# Mutating an antibody Fv against ribosomal protein L7A

The starting design was an antibody Fv, made of heavy chain (HC) and light chain (LC) variable domains, set against large subunit ribosomal protein L7A from Eubacteriales.

Target sequence: MSGKLPNKKIVGAKQTLKALKQATAKIVYVAKDADKKVTQPIIDLCNEAKVELVIVESMQELGRLCGIDVGASAACILKD

Starting design: VH: EVQLQESGPSLVKPSQTLSLTCSVTGDSNGFLIWSWIRKFPGNKLEYMGYILGEELTNYHPSLKSRISITRDTSKNQYYLQLNSVTTEDTATYYCARSNQEYWGQGTSVTVSS VL: DIVLTQSPATLSVTPGDSVSLSCRASQSVYSLLHWYQQKSHESPRLLIKYAKTRASGIPSRFSGSGSGTDFTLSINSVETEDFGMYFCQQIASSPYTFGGGTKLEIK

Computed backbone of the complex, before any changes:
């Protein structure tokens, strides 16, 4: 019954983009209200790499999903 | 393979509550978006809303006062409840996952006296 | 709400023709636009995601282009199984909305 992402996760836009480039990201999350300059490269790469992308309404909601007290612009669950 | 299947009544009377179930096989990941979409007579599609995780919901504003989308992780099921239906709610109802790459087969619901 | 206007409403073609279907948004949806095909008595089928990426299993004769407010679905050399309805959907702003559809029918 956890509303939080599993332990095998990365939080943060730079780290998420890195996981995408390394093909280790399973599911990627981006916040709709985050800076588009930060999120657009992530969206584009998810699209190109056929990685599942979930758009979350706000940075605060994504932070909550990640189990942190601050907002997050992007995050991902890693492949096994 | 991920498979989704809608179930529920095909006929509901006005003012009653429409309750539908989406049963999912092949994927139990609750960290994806699970959506309800309906198609009215005349080929108009409406995105009704979604659930992400346990409680993160997003509803169409015109439905917000009478819609509820919930889940039961143990049964891998997602639920749509639409209160106070009228004949305007007559439609084919679909559940779908994330980028709407996986859809159920749809269930036809008629709201009539 | 973001309104998606699809044109033409109906497109009558002979198999082998190449066609373009238009979807215009009332405000920018960036690249957050999907295309679906729906045949009679079937569920919608995702064709193109994020304006230009073919979904799994979609033949290469389907392609998408555009960004911002103007989007196009192209079908190169229409086959008989391609007849049916085509819808665009935006996911940039809630509520997510669909266009009114284009019916592709045999001439």
């Amino acid at each position: 019954m956890s509303g939080k992402l599993p332990n095998k996760k990365i939080v943060g836009a730079k780290q998420t983009l890195k996981a995408l480039k390394q093909a280790t990201a399973k599911i990627v999350y981006v916040a709709k209200d985050a800076d588009k300059k930060v999120t657009q490269p992530i969206i584009d790469l998810c699209n190109e790499a056929k990685v599942e992308l979930v758009i979350v309404e706000s940075m605060q909601e994504l932070g909550r999903l990640c189990g942190i007290d601050v907002g997050a612009s992007a995050a991902c669950i890693l492949k096994d | 393979e991920v498979q989704l299947q809608e179930s529920g009544p095909s006929l509901v009377k006005p003012s009653q509550t429409l309750s539908l179930t989406c049963s999912v096989t092949g994927d139990s990941n609750g960290f994806l978006i699970w959506s309800w979409i309906r198609k009215f007579p005349g080929n108009k599609l409406e995105y009704m809303g979604y659930i992400l995780g346990e409680e993160l919901t997003n509803y169409h504003p015109s439905l917000k006062s009478r819609i509820s989308i919930t889940r039961d992780t143990s049964k891998n099921q997602y639920y749509l409840q639409l209160n106070s239906v009228t004949t305007e709610d007559t439609a084919t109802y679909y559940c779908a996952r994330s980028n709407q790459e996986y859809w159920g087969q749809g269930t036809s619901v008629t709201v009539s006296s | 709400d973001i309104v998606l206007t699809q044109s033409p409403a109906t497109l009558s073609v002979t198999p082998g023709d190449s066609v373009s279907l238009s979807c215009r948004a009332s405000q920018s949806v960036y690249s957050l636009l999907h295309w679906y095909q729906q045949k009679s008595h079937e569920s919608p089928r995702l064709l193109i995601k994020y304006a230009k990426t073919r979904a799994s299993g979609i033949p290469s004769r389907f392609s998408g282009s555009g960004s911002g407010t103007d989007f196009t679905l192209s079908i190169n050399s229409v086959e008989t199984e391609d007849f049916g309805m085509y819808f665009c959907q935006q996911i940039a702003s809630s509520p997510y909305t669909f266009g009114g559809g284009t019916k592709l029918e045999i001439k």

Numbering runs sequentially along each chain, not by an antibody scheme. Binder residues carry HC or LC, and unprefixed residues are the target's. All structures and outcomes here are model predictions, untested by experiment.

In CDR-H1, HC Phe31 lay against Lys4, Leu5, Pro6 and Ile77, its backbone hydrogen-bonded to Tyr29, while HC Leu32 and HC Ile33 covered the strand residues Ile27 and Val54. CDR-H2 reached Ser2, Val54, Glu57 and Leu65, and CDR-H3 held Glu52 through HC Arg97 and HC Ser98. LC Tyr30 and LC Tyr50 rested on the helical residues Lys36 and Asn47, and CDR-L3 hydrogen-bonded to Lys32 and Glu57.

Each round mutated the current lead, initially this design, and was judged against it.

## Round 1: HC phenylalanine 31 to histidine, HC leucine 32 to isoleucine

This pair was predicted to bind worse and was dropped. HC His31 kept Pro6, Ile77 and the backbone bond to Tyr29 but lost Lys4 and Leu5, while HC Ile32 lost Ile27. A smaller, more polar ring and a differently branched neighbor probably covered less hydrophobic surface, though either mutation could have been responsible.

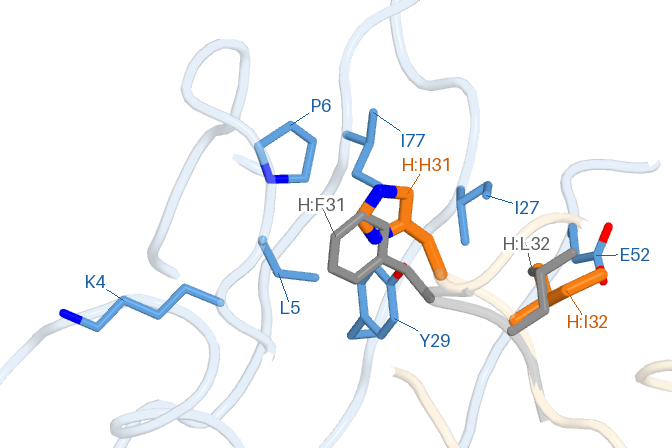
HC Phe31 to histidine and HC Leu32 to isoleucine near Leu5, Pro6, Ile27 and Tyr29, with old side chains gray, new ones orange and target residues blue. Dashes in these pictures mark polar contacts in a single prediction; the text counts only contacts that most of the models share.

## Round 2: HC arginine 97 to lysine, HC serine 98 to isoleucine, LC serine 31 to arginine

The variant scored far below the lead, and no reliable binding orientation emerged. In the lead, HC Arg97 formed a salt bridge with Glu52, HC Ser98 hydrogen-bonded to it, and LC Ser31 grazed Gln40. Added bulk at either serine may have crowded the interface, but the cause remained unresolved.

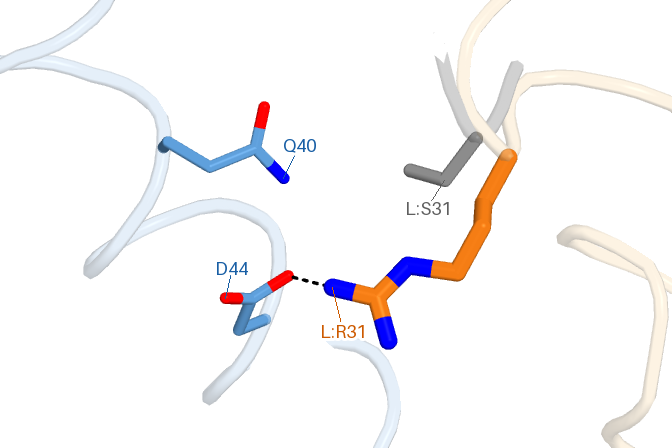
LC Ser31 to arginine, with Gln40 and Asp44.

## Round 3: LC tyrosine 96 to proline

This CDR-L3 mutation was predicted to be harmless, but without a gain it was not kept. Proline gave up the tyrosine's hydrogen bond to Lys32, and the bonds from HC Tyr50 to Glu57 and HC Ser98 to Glu52 also vanished. The contacts did not explain why these losses cost so little.

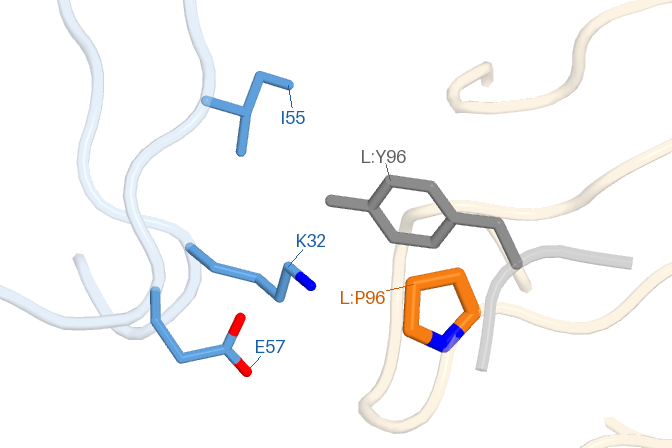
LC Tyr96 to proline, with Lys32, Ile55 and Glu57.

## Round 4: HC phenylalanine 31 to leucine, LC tyrosine 30 to glutamate, LC lysine 49 to arginine

These scored about level with the lead, which stayed. HC Leu31 kept Leu5 and Tyr29 but traded its other partners for Gly3 and Leu65. LC Glu30 lay against Lys36 as the tyrosine had, and the framework residue LC Arg49 only brushed Asn47 and Lys50. Elsewhere, HC Asp27 gained a salt bridge with Lys26 and HC Leu32 left Glu52, so gains and losses may have cancelled.

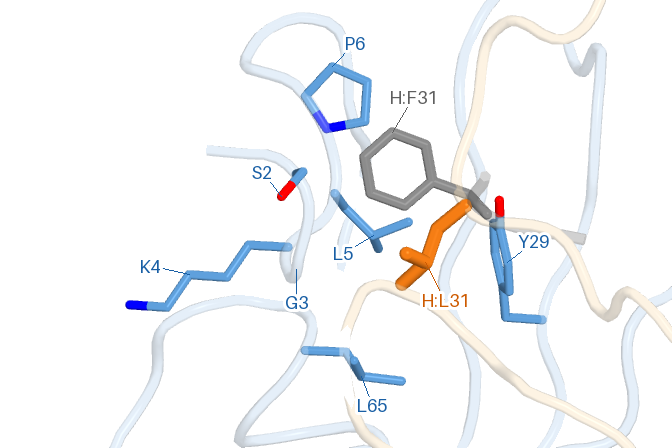
HC Phe31 to leucine, with Gly3, Leu5, Pro6, Tyr29 and Leu65.

## Round 5: HC phenylalanine 31 to histidine, LC isoleucine 91 to leucine, LC tyrosine 96 to aspartate

The combination was predicted to bind better and became the current lead. LC Asp96 replaced the hydrogen bond to Lys32 with a salt bridge, despite sitting near the like-charged Glu57. HC His31 moved to Ile27 and Glu52, hydrogen-bonding to the latter, while HC Leu32 shifted to Leu5 and Leu65. LC Leu91 remained marginal. The new charge pair was a plausible source of the gain, but no variant isolated it.

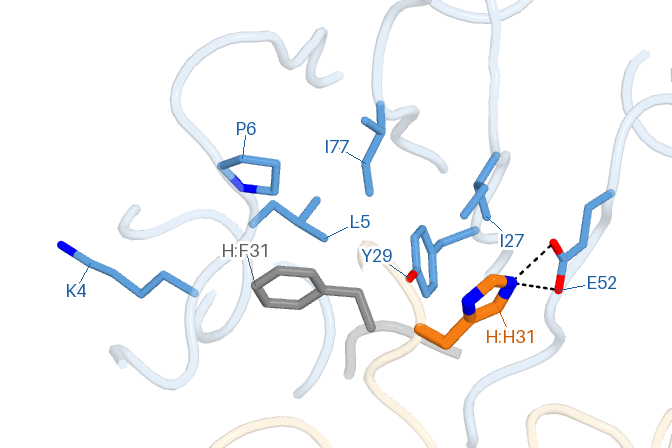
HC Phe31 to histidine, with Pro6, Ile27, Tyr29 and Glu52.

## Round 6: HC arginine 97 to serine

Serine here was predicted to be harmful and was discarded. The arginine by now only skimmed Glu52, yet its removal also cost the bond from HC Ser98 to Glu52 and the contact of HC Asn99 with Val54. It may have supported the shape of CDR-H3 or supplied useful positive charge near the glutamate.

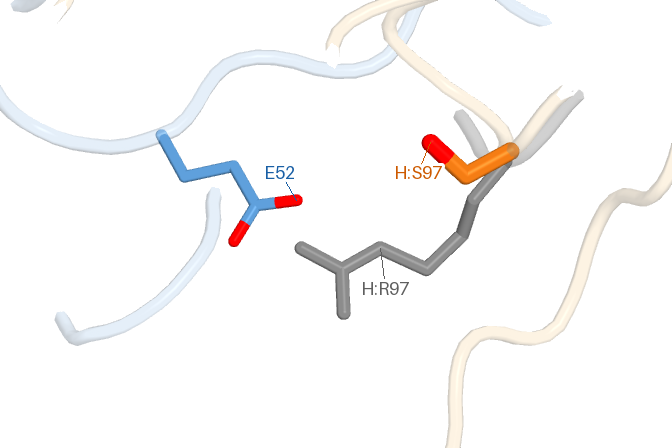
HC Arg97 to serine, with Glu52.

## Round 7: LC serine 94 to asparagine

The design was predicted to bind far worse, so serine stayed. Its hydroxyl had suited a spot between opposite charges, where the residue hydrogen-bonded to both Lys32 and Glu57. Asparagine merely rested against Glu57, and CDR-H1 lost hydrophobic contacts too. Although also polar, the larger amide apparently could not adopt the same geometry.

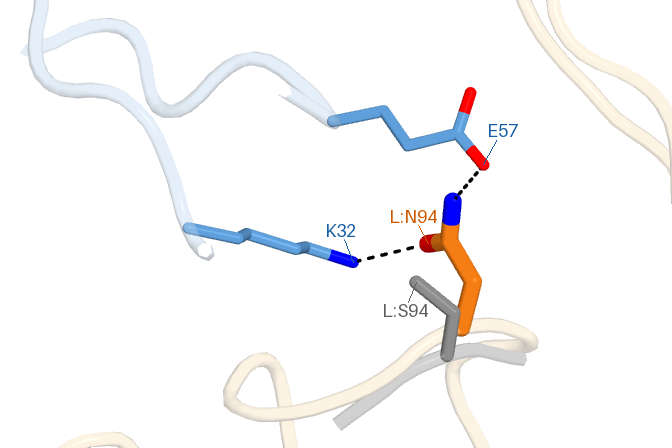
LC Ser94 to asparagine, with Lys32 and Glu57.

## Round 8: HC leucine 52 to tyrosine, HC serine 98 to histidine, LC tyrosine 30 to glutamate

This set scored far below the lead and could not be placed reliably on the target. HC Leu52 had nestled against Val56, Glu61 and Leu65, HC Ser98 had bonded to Glu52, and LC Tyr30 had covered Lys36. Since LC Glu30 was tolerated in round 4's combination, crowding by the new HC rings seemed the likelier cause.

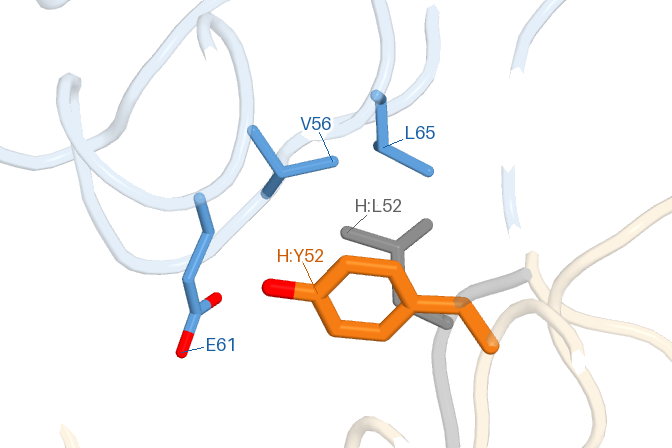
HC Leu52 to tyrosine, with Val56, Glu61 and Leu65.

## Round 9: HC serine 98 to glycine

Glycine was predicted to be helpful and joined the lead. It surrendered the serine's hydrogen bond to Glu52 and made no lasting contact itself. HC His31, however, left Ile27 and Glu52 for Pro6, Ile77 and the backbone bond to Tyr29. Extra room or backbone freedom in CDR-H3 may have let CDR-H1 settle, consistent with the poor showing of variants carrying bulky residues here.

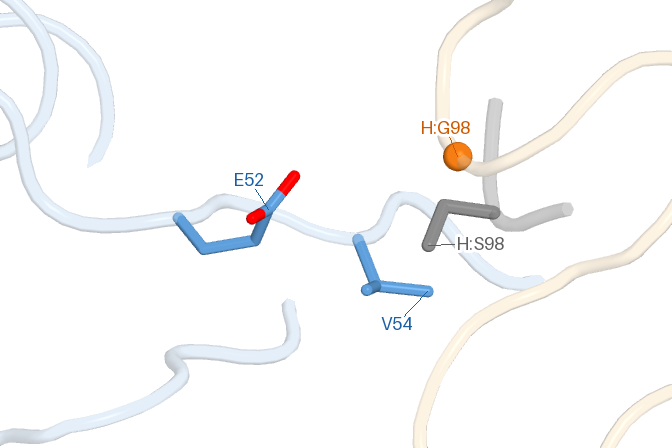
HC Ser98 to glycine, with Glu52 and Val54.

## Round 10: HC leucine 52 to isoleucine, HC leucine 56 to alanine, HC asparagine 99 to serine

Together these were predicted to bind worse and were set aside. HC Ile52 kept Leu65 and added Tyr29, but HC Ala56 lost most of the leucine's contact with Glu61 and Leu65. HC Ser99 lacked the asparagine's hydrogen bond to the Leu53 backbone. Either shortened side chain could have accounted for the decline.

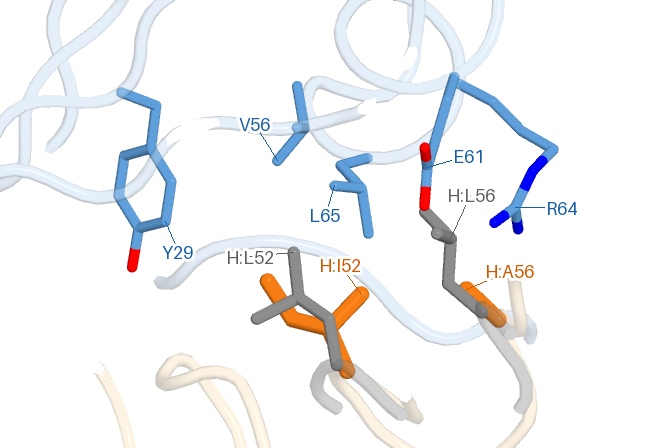
HC Leu52 to isoleucine and HC Leu56 to alanine, with Tyr29, Glu61 and Leu65.

## Round 11: LC leucine 91 to tyrosine, LC serine 94 to lysine

The pair was predicted to be very harmful, and the lead stood. LC Tyr91 gained a backbone hydrogen bond to Lys32, which leucine had only grazed. LC Lys94 lost the serine's bonds to Lys32 and Glu57, lying against the glutamate without a salt bridge. This echoed round 7, though the tyrosine may have contributed.

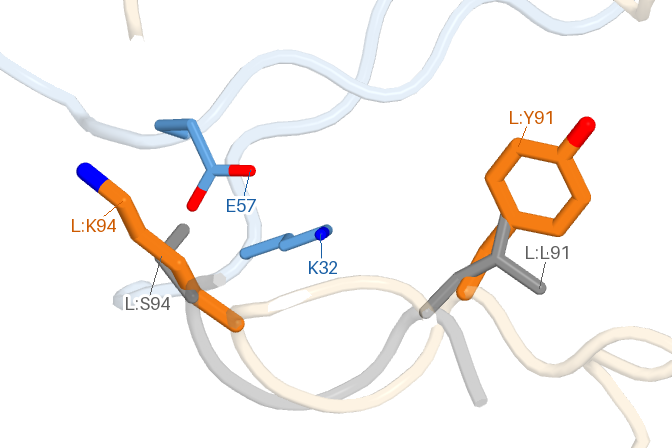
LC Ser94 to lysine and LC Leu91 to tyrosine, with Lys32 and Glu57.

## Round 12: HC glycine 53 to leucine, HC leucine 56 to phenylalanine

This variant scored above the current lead and replaced it. Where glycine had hardly reached Gly3, HC Leu53 packed against Gly3, Lys4 and Leu65. HC Phe56 kept Glu61 and Leu65 and added Gly3 and Arg64. The larger hydrophobic side chains probably filled space between the target's N-terminal loop and the helix bearing Leu65, though their separate contributions were unknown.

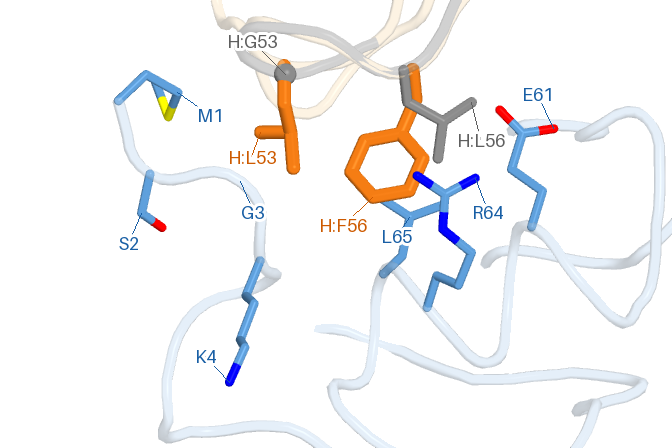
HC Leu56 to phenylalanine and HC Gly53 to leucine, with Gly3, Lys4, Glu61, Arg64 and Leu65.

## Round 13: LC serine 94 to glycine

Predicted binding was essentially unchanged, and the lead kept its serine. Glycine lost the bond to Glu57 but held Lys32 through its backbone. The hydroxyl thus appeared dispensable when a very small residue preserved a link to Lys32.

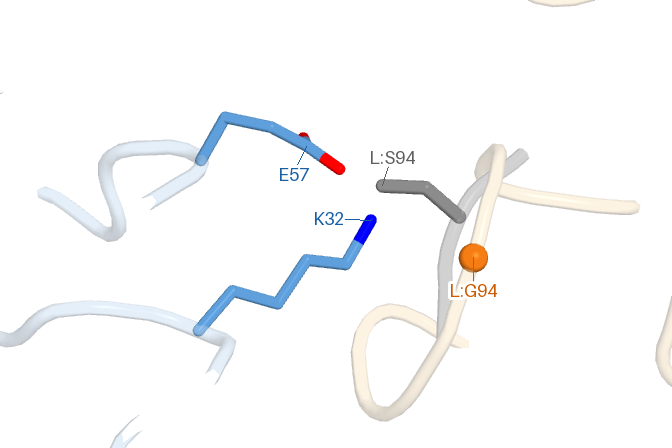
LC Ser94 to glycine, with Lys32 and Glu57.

## Round 14: HC asparagine 99 to tryptophan

Tryptophan scored far below the lead and was rejected. It made contact with Ile55 but forfeited the hydrogen bond to the Leu53 backbone. An exposed strand backbone offers polar groups that a compact amide can satisfy, and hydrophobic bulk seemed a poor substitute. The serine in round 10 had lost this bond too.

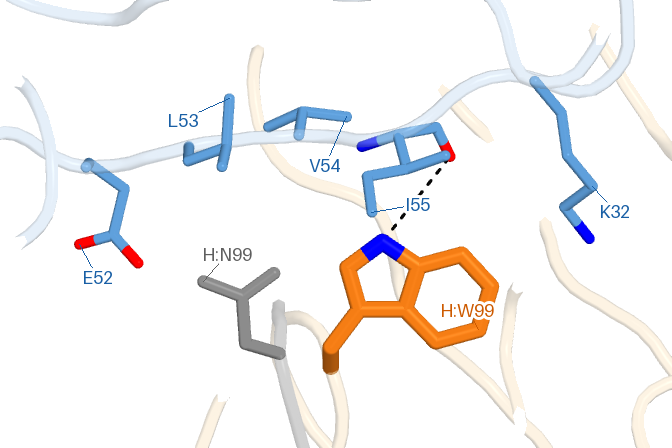
HC Asn99 to tryptophan, with Leu53, Val54 and Ile55.

## Round 15: LC tyrosine 50 to asparagine, LC serine 94 to alanine

These mutations were predicted to bind far worse and were not retained. LC Tyr50 had spanned Ile43, Asn47, Leu53 and Ile55, whereas asparagine reached only Asn47, albeit with a hydrogen bond. LC Ala94 bonded to neither Lys32 nor Glu57, and HC Asn99 released the Leu53 backbone. Uncovering the hydrophobic patch was probably costly, but alanine could have shared the blame.

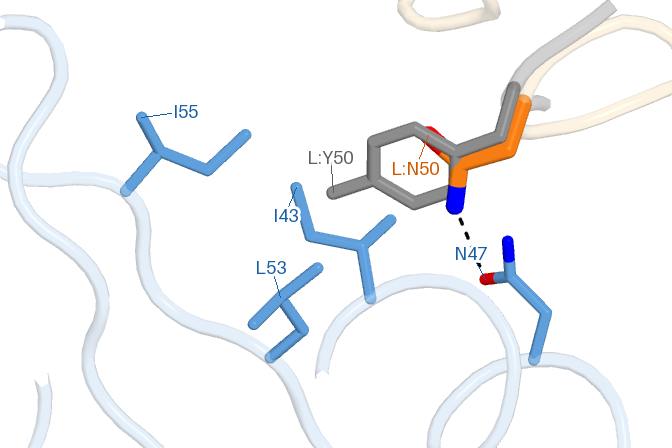
LC Tyr50 to asparagine, with Ile43, Asn47, Leu53 and Ile55.

## Round 16: HC leucine 32 to phenylalanine, LC lysine 49 to histidine, LC alanine 92 to leucine

The trio was predicted to be strongly harmful and was abandoned. HC Phe32 touched Ile27 and Glu52 just as leucine had. LC His49 lost a faint contact with Asn47, and LC Leu92 pressed on Lys36, which alanine had only skimmed. These modest contact changes did not explain so large a drop.

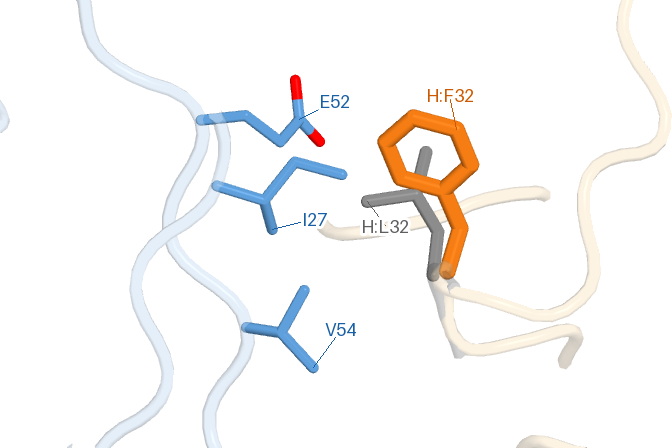
HC Leu32 to phenylalanine, with Ile27, Glu52 and Val54.

## Round 17: HC glycine 30 to proline, HC leucine 52 to aspartate, LC leucine 91 to phenylalanine

This design scored far below the lead, with no dependable placement on the target. HC Gly30 had made no lasting contact, HC Leu52 had packed against Leu65, and LC Leu91 had brushed Lys32 and Ile55. A stiffened CDR-H1, a charge beside Leu65 or a crowded CDR-L3 were all possible causes.

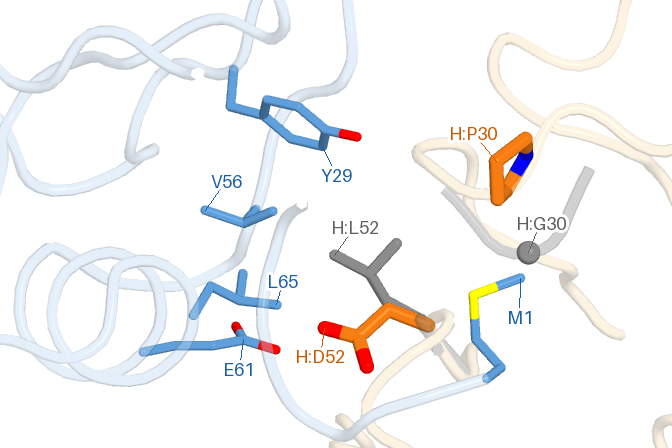
HC Leu52 to aspartate and HC Gly30 to proline, laid onto the earlier design's pose, with Tyr29, Val56, Glu61 and Leu65.

## Round 18: HC phenylalanine 56 to glycine, LC leucine 91 to tryptophan

The pair was predicted to bind far worse and was dropped, again without a trustworthy pose. Glycine removed the ring that had covered Gly3, Glu61, Arg64 and Leu65, while tryptophan put bulk where leucine had only brushed Lys32 and Ile55. Both changes resembled earlier losing combinations, but neither was tested alone.

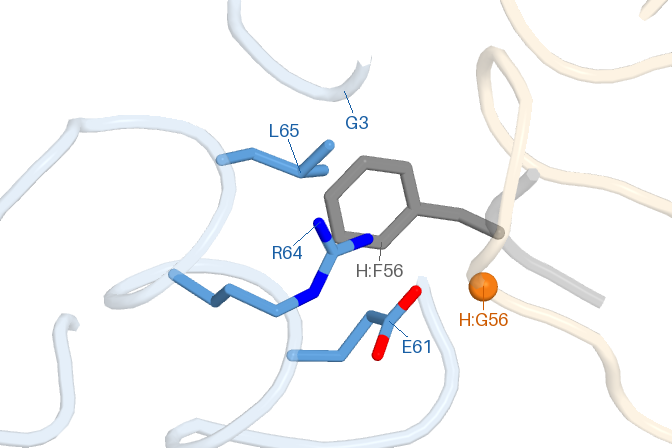
HC Phe56 to glycine, with Gly3, Glu61, Arg64 and Leu65.

## The final design

The lead from round 12 was the best overall. It was predicted to bind far better than the start, with a confidently modelled interface. It carried HC His31, LC Leu91 and LC Asp96 from round 5, HC Gly98 from round 9, and HC Leu53 and HC Phe56 from round 12.

Final sequence: VH: EVQLQESGPSLVKPSQTLSLTCSVTGDSNGHLIWSWIRKFPGNKLEYMGYILLEEFTNYHPSLKSRISITRDTSKNQYYLQLNSVTTEDTATYYCARGNQEYWGQGTSVTVSS VL: DIVLTQSPATLSVTPGDSVSLSCRASQSVYSLLHWYQQKSHESPRLLIKYAKTRASGIPSRFSGSGSGTDFTLSINSVETEDFGMYFCQQLASSPDTFGGGTKLEIK

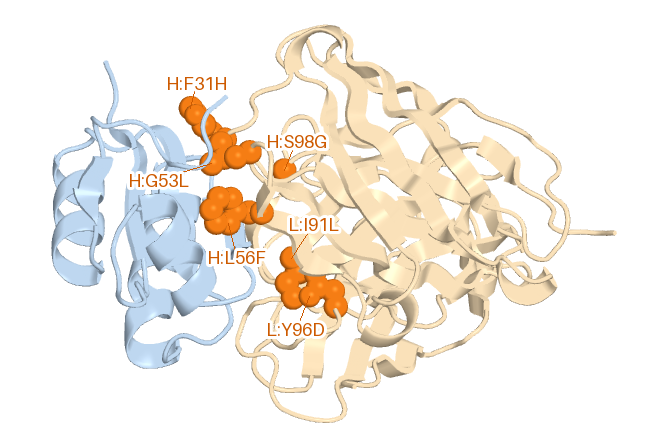
The whole final complex, with the target pale blue, the binder pale orange and side chains that differ from the start as orange spheres.

## What this target wants from a binder

The predictions favored hydrophobic cover in three places. HC Leu52, HC Leu53 and HC Phe56 gathered around Leu65 and the N-terminal loop. HC His31, HC Leu32 and HC Ile33 covered Pro6, Ile77, Ile27 and Val54. The ring of LC Tyr50 spanned Ile43, Leu53 and Ile55.

At polar sites they favored compact partners: HC Asn99 for the Leu53 backbone, and LC Asp96 with serine or glycine at LC 94 for Lys32. CDR-H3 did best with HC Gly98 and with HC Arg97 retained.

The clearest things to avoid, each shown by a single mutation, were asparagine at LC 94, tryptophan at HC 99 and serine at HC 97. Combined mutations also argued, less directly, against aromatics at LC 91, bulk at HC 98, tyrosine or aspartate at HC 52, and small residues at HC 56 or LC 50.